A histidine in a loop marks this site on archemetzincin, a bacterial metalloprotease: it is the last of the three in the enzyme's zinc-binding motif.

Target sequence: MTPRVVEIVPLNISDKDLMSAIAAEITRIFPFQCRVGATERLPAELLDEKRGQYHATRILEHLAASDRTSFRVLGVTTLDIFTPILRYVFGEAMLEGRAALVSTYRLSTAPSGDDSPSNRSVFVSRVLKECIHELSHTFGLTHCDDPACVMAASLDMTHIDAKSTQLCYYCRIMLKDELNKN

Starting design, a 74-residue minibinder: NEEQEEEFEEFKNGLIEVIKELMEEKGVDEEKKKELNELIRELEAVELVDYESSKRELIKLYDKAQKKLGGRWF

The predicted pose of the binder on its target:
């Protein structure tokens, strides 16, 4: 019997400490094993050259189509992503599907790349929140009205900073229901 | 203000377009099509009263439609 495993797929990103932090948080929040897969490069044909951005949905399709044995796949990239609806997004996920995606491109604290411990801590916190958020969508969770819940819709950085990585009481119940599917 | 009004309408119309495209792509049955078209009409009817709460209303309706379609969330 193979345990359910969430695979993190680093896409054009070499930040190993960040991947480890994401894996640890996933294991803390969800009842699944988590592993960091091999670093991959996004196919050039997924780039929208005029925008300088990758289409988030196409990345999700790429991840979902790959020959993987993992229960869920979470792509994490430094590259900028967009959808037709929004000029940019922090992430996207397939509803009750196999794949989720987070971009760190717009989550940094400063344009200058300030690596101070406090800036790094805020950056990592934001990435963790978005990873838990997008992965939760793959289990069937929708957006939550509680602005402190990780499932609150976050359209800008202020929204992300207001929430934690924790599912609220109601979302935790809904997750259990979705995972049991009677 | 006018900038918020334009951004809101673009957001609303973008959500509606995604729902319509996915309906065609997946080929929904007549009962589901009726339900989704009703949700689209509800989306179209949302007016900008308060920017944050009006956008949350759009997101709630979008979530309902995507749940029926097996679509995508952000």
């Amino acid at each position: 019997m193979t345990p359910r495993v969430v695979e993190i797929v680093p896409l054009n990103i070499s930040d190993k400490d960040l991947m480890s932090a994401i894996a640890a948080e996933i294991t803390r929040i969800f009842p699944f094993q988590c592993r960091v897969g091999a670093t991959e490069r996004l196919p050039a044909e997924l780039l929208d050259e005029k925008r300088g951005q990758y289409h988030a949905t196409r990345i999700l399709e790429h991840l979902a189509a790959s020959d993987r044995t993992s229960f869920r796949v979470l792509g994490v990239t430094t590259l900028d992503i967009f959808t037709p609806i929004l000029r940019y997004v922090f992430g996207e996920a397939m509803l009750e599907g196999r794949a989720a995606l987070v971009s760190t491109y717009r989550l940094s604290t400063a344009p200058s790349g300030d690596d101070s411990p406090s800036n790094r801590s805020v950056f990592v916190s934001r990435v963790l929140k978005e990873c838990i958020h997008e992965l939760s969508h793959t289990f069937g969770l929708t957006h939550c009205d509680d602005p402190a819940c990780v499932m609150a819709a976050s359209l800008d950085m202020t929204h992300i900073d207001a929430k934690s990585t924790q599912l609220c009481y109601y979302c935790r119940i809904m997750l259990k229901d979705e995972l049991n599917k009677n | 203000n006018e900038e918020q009004e334009e951004e809101f309408e673009e957001f609303k119309n973008g959500l509606i377009e995604v729902i319509k495209e996915l309906m065609e792509e997946k080929g929904v049955d007549e009962e589901k099509k009726k339900e989704l078209n009703e949700l689209i009409r509800e989306l179209e009817a949302v007016e900008l009263v308060d920017y944050e709460s009006s956008k949350r209303e759009l997101i709630k309706l979008y979530d309902k439609a995507q749940k029926k379609l097996g679509g995508r969330w952000f």

All structures and outcomes here are model predictions, untested by experiment. Each mutant is made from the current lead, the best binder so far, and compared with it.

Does Asp63Glu improve on the starting design? No, predicted binding declines sharply. Asp63, in the binder's third helix, rests against target Thr142 and His143, that loop histidine, and hydrogen-bonds to the latter's side chain and backbone. The mutant cannot be placed on the target with confidence. Glutamate keeps the charge but adds a carbon, suggesting that reach matters here.

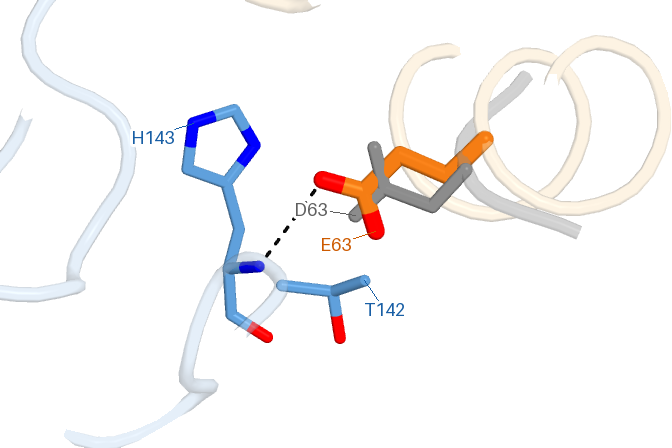
Asp63Glu beside target Thr142 and His143, with the old side chain gray, the new one orange and target residues blue. Here and below, any dashes link polar atoms that lie close in one sampled model; the text follows the consensus of the predictions, so the two can differ.

Should Asp63Asn with Arg72Gln be avoided? Yes, predicted binding drops steeply, and no reliable pose emerges. Arg72, in the binder's tail, starts out hydrogen-bonded to target Thr57 and salt-bridged to Glu92. Both mutations remove a charge from a contacting residue, so either could be responsible.

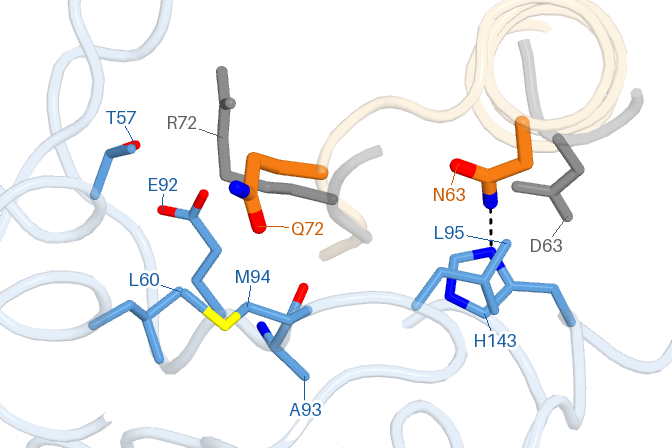
Asp63Asn and Arg72Gln, with target Thr57, Glu92 and His143 among the residues shown.

Does Leu15Met help or harm binding? It helps, by the prediction, and becomes the current lead. Both side chains, in the first helix, pack against target Ile85. Elsewhere, binder Glu10 gains a salt bridge to target Arg87, while binder Val18 and Lys67 now meet target Pro84 and Leu95, respectively. Flexible methionine may let the helix settle better against this hydrophobic loop.

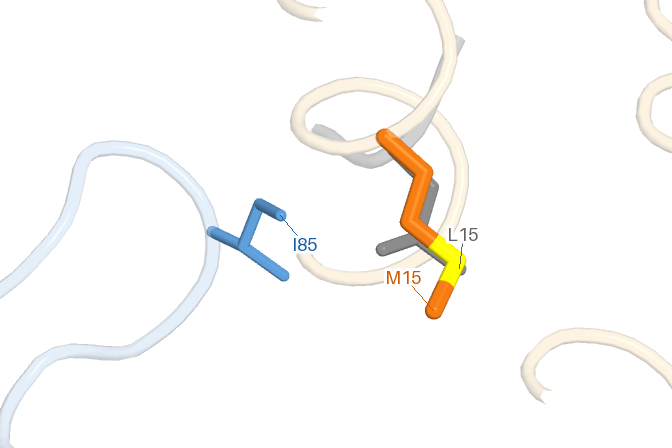
Leu15Met next to target Ile85.

Does the Glu52Lys mutant bind more tightly than the current lead? No, it is predicted to bind less tightly. Glu52, in the third helix, hydrogen-bonds to target His159, whereas lysine finds no lasting partner. A carboxylate can accept a hydrogen bond from histidine and a charged lysine cannot, which may explain the loss.

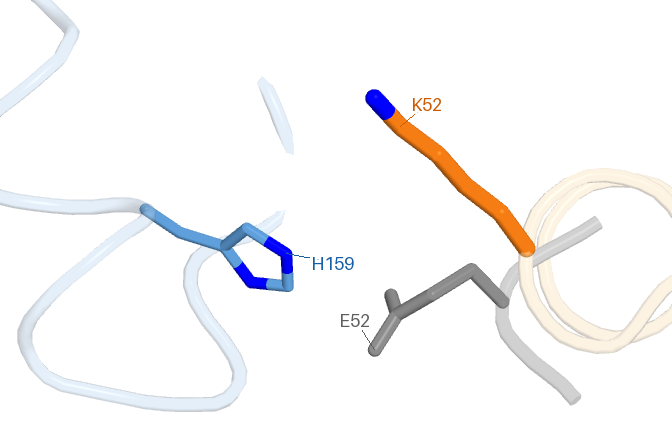
Glu52Lys near target His159.

Can Tyr62Phe be regarded as beneficial? No, it is predicted to be detrimental. Either ring packs from the third helix onto target Ile85, so the contacts do not explain the decline. The only chemical difference is tyrosine's hydroxyl.

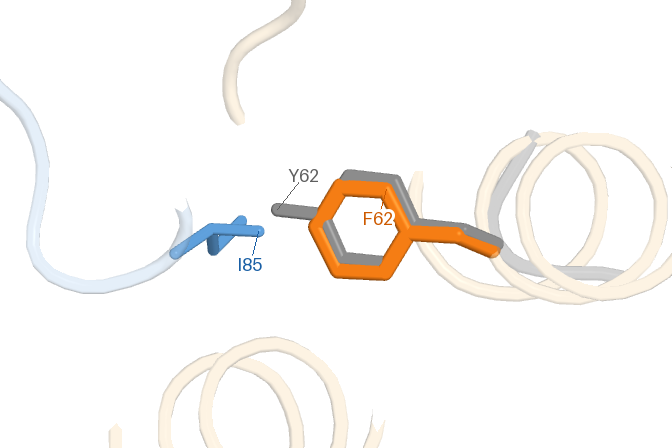
Tyr62Phe beside target Ile85.

Compared with the current lead, does Arg56Phe improve binding? No, predicted binding is on a par, and the mutation is not kept. Arg56, in the third helix, has no persistent target contact, while phenylalanine lies against target Ala153 and His159. Extra packing does not automatically bring an advantage.

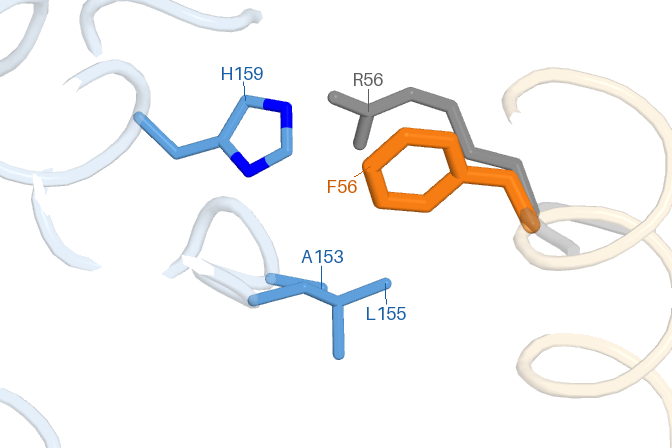
Arg56Phe with target Ala153, Leu155 and His159.

Should Glu10Ile be avoided? Not necessarily; it is predicted to be neutral, and the current lead stays. The first helix loses its salt bridge to target Arg87, which isoleucine only grazes. That pairing seems dispensable, perhaps because water competes for both charges.

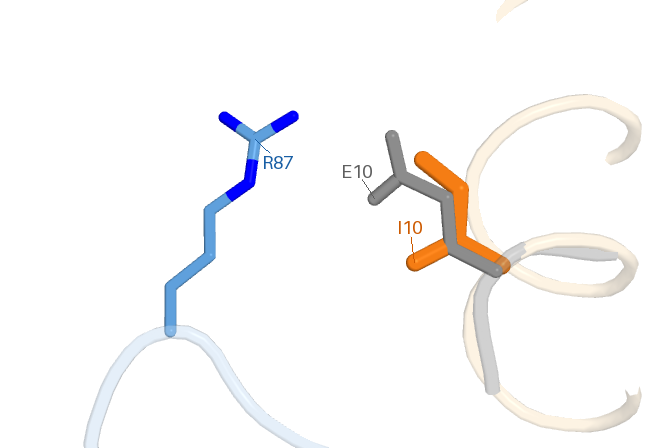
Glu10Ile near target Arg87.

Does Asp63Lys with Arg72Lys help or harm? It harms predicted binding severely, leaving no trustworthy pose. Lys63 puts a long, positive side chain where aspartate hydrogen-bonds to target His143. Lys72 keeps its charge but lacks the guanidinium group of the arginine that reaches target Thr57. The first change looks more disruptive, though this mutant cannot separate them.

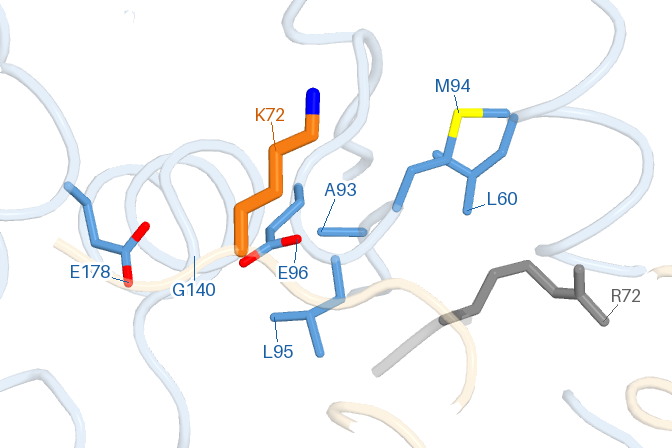
Arg72Lys, laid onto the earlier design's pose, near target Leu60, Ala93, Met94 and Leu95.

Does the mutant with Gln66Met and Phe74Ser bind more tightly? Yes, the prediction is tighter binding, and both mutations carry forward. Position 66, in the third helix, only brushes target Leu95 before and after. At the binder's tip, Phe74 packs on target Ile85, Leu86 and Leu155; serine gives this up and hydrogen-bonds to the backbone of target Gly91.

The terminal residue keeps its backbone hydrogen bonds to target His133, His137 and His143, while binder Trp73 loses its packing on His137. A small polar tip may suit this polar catalytic cleft, but neither mutation can be credited alone.

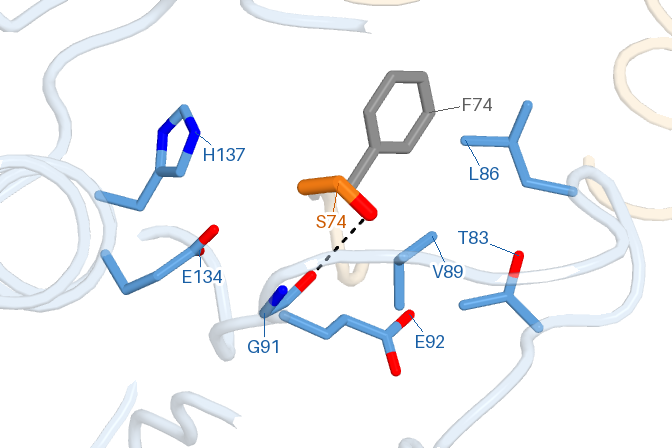
Phe74Ser among target Leu86, Gly91, Glu134 and His137.

Is Asp63Glu with Lys67Arg beneficial for engaging the target? No, it is predicted to be highly detrimental, with no dependable pose. Lys67, in the third helix, salt-bridges to target Glu96 and Glu178, touches Leu95 and hydrogen-bonds to the Gly140 backbone. Arginine is bulkier, but Asp63Glu by itself has a similar effect on the starting design, so little can be concluded about Arg67.

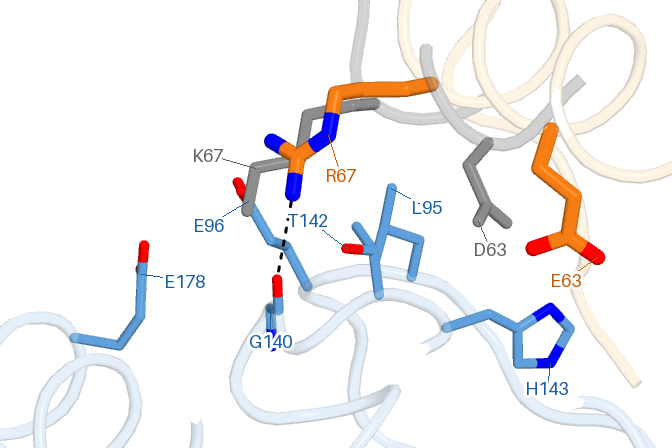
Asp63Glu and Lys67Arg with target Glu96, Gly140, Thr142, His143 and Glu178.

Does Trp73Leu improve binding over the current lead? Yes, predicted binding improves, and the mutation is adopted. In the tail, tryptophan packs on target His143 and hydrogen-bonds to it. Leucine loses that bond but nestles among target Leu95, His137, Thr142 and His143, keeping the backbone pairing with Ala93. A compact hydrophobic side chain seems to fit this pocket better.

Binder Lys55 also meets target Leu155, and binder Arg72 regains its hydrogen bond to target Thr57. The gain comes despite binder Ser74 losing its backbone bonds to target His137 and His143.

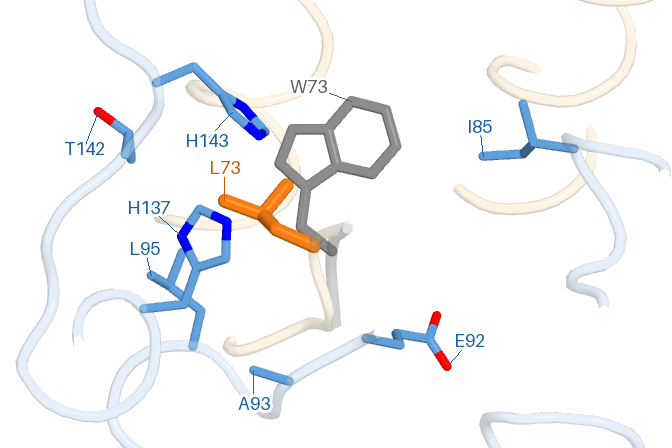
Trp73Leu with target Ala93, Leu95, His137, Thr142 and His143.

Should Met66Phe be avoided? Yes, predicted binding drops heavily. Phenylalanine, like methionine, hardly reaches target Leu95, and the differences appear elsewhere. Binder Leu73 loses its packing on target Thr142 and His143, and binder Val18 leaves target Pro84, although binder Lys67 gains contact with Thr142. The rigid ring may crowd its neighbours and unseat the tail.

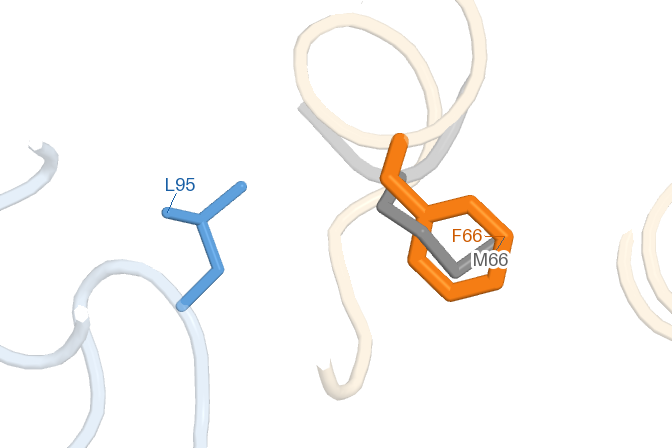
Met66Phe near target Leu95.

Does Phe11Thr with Gly14Ala help or harm? Neither, really, according to the prediction, so the current lead stands. In the first helix, threonine only skims target Ile85 and Leu86, which phenylalanine covers, while alanine packs on Ile85, which glycine scarcely touches. A loss and a gain may cancel, or both may be minor.

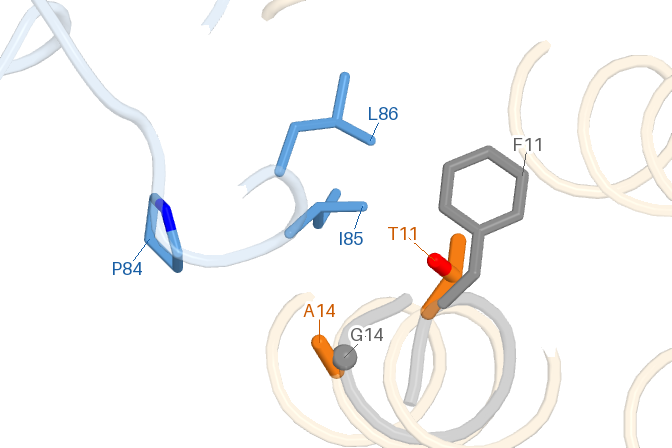
Phe11Thr and Gly14Ala beside target Pro84, Ile85 and Leu86.

Does the mutant with Met66Glu and Arg72Glu bind more tightly? No, less tightly, in the model. Position 66 remains at the fringe of target Leu95. Arg72 hydrogen-bonds to target Thr57 and lies along Leu60, Glu92, Ala93 and Met94; glutamate retains only Glu92 and Ala93, bringing like charges together. Binder Ser74 also loses its bond to target Gly91. Repulsion from Glu92 is a plausible cause, though Met66Glu may contribute.

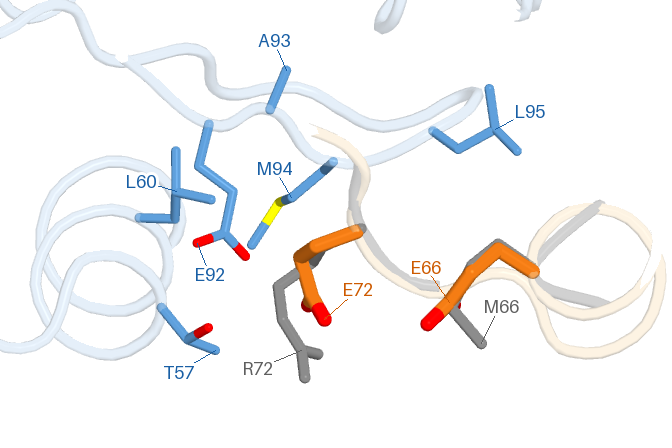
Met66Glu and Arg72Glu with target Thr57, Leu60, Glu92 and Leu95.

Can Phe11Ile with Leu73Phe be considered beneficial? No, the pair is predicted to be strongly detrimental. Isoleucine preserves the packing on target Ile85 and Leu86. Phe73 keeps most of leucine's contacts but loses target His143. Binder Ile59 shifts from target His143 to Leu155, binder Asp63 comes off target Thr142, and binder Glu52 loses its bond to target His159. The larger ring may displace the third helix, but its effect is not isolated.

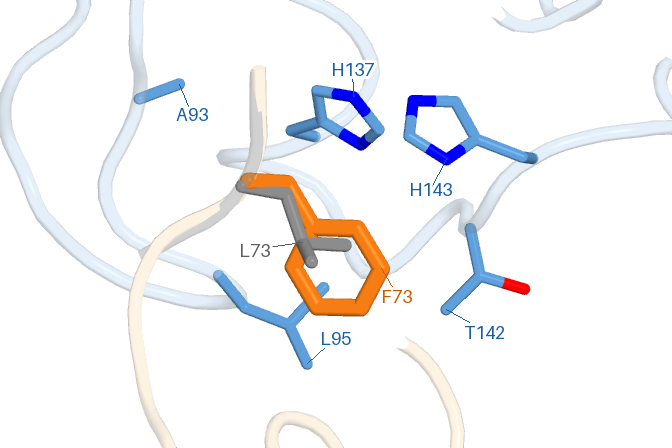
Leu73Phe with target Ala93, Leu95, His137, Thr142 and His143.

The best design overall carries Leu15Met, Gln66Met, Trp73Leu and Phe74Ser. It is predicted to bind far better than the starting design, with a confidently modelled interface.

Final sequence: NEEQEEEFEEFKNGMIEVIKELMEEKGVDEEKKKELNELIRELEAVELVDYESSKRELIKLYDKAMKKLGGRLS

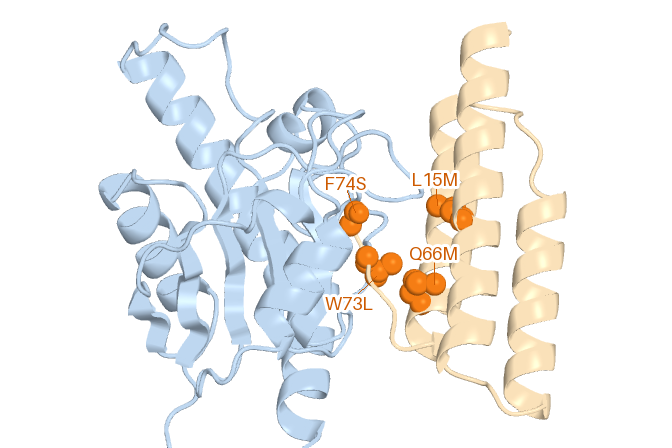
The whole final complex, with the target pale blue, the binder pale orange and side chains that differ from the start as orange spheres.

What does this target want? The predictions favor a short, acidic aspartate at binder position 63, hydrogen-bonded to target His143; every mutant that replaces it loses a reliable pose. They favor a tail that pairs its backbone with target Ala93 and Leu95, with arginine at 72 near target Thr57 and Glu92 and a compact leucine at 73. Serine at 74 and methionine at 66 are favored as a pair.

Around target Ile85, the predictions prefer methionine at binder position 15 and tyrosine at 62. They also favor glutamate at 52 for target His159, and the best design retains Lys67 for target Gly140 and Glu178. Binder positions 10 and 56 look tolerant. The changes they disfavor are a longer side chain at 63, phenylalanine at 62 or 66, lysine at 52 and, less certainly, an acid at 72 or an aromatic ring at 73.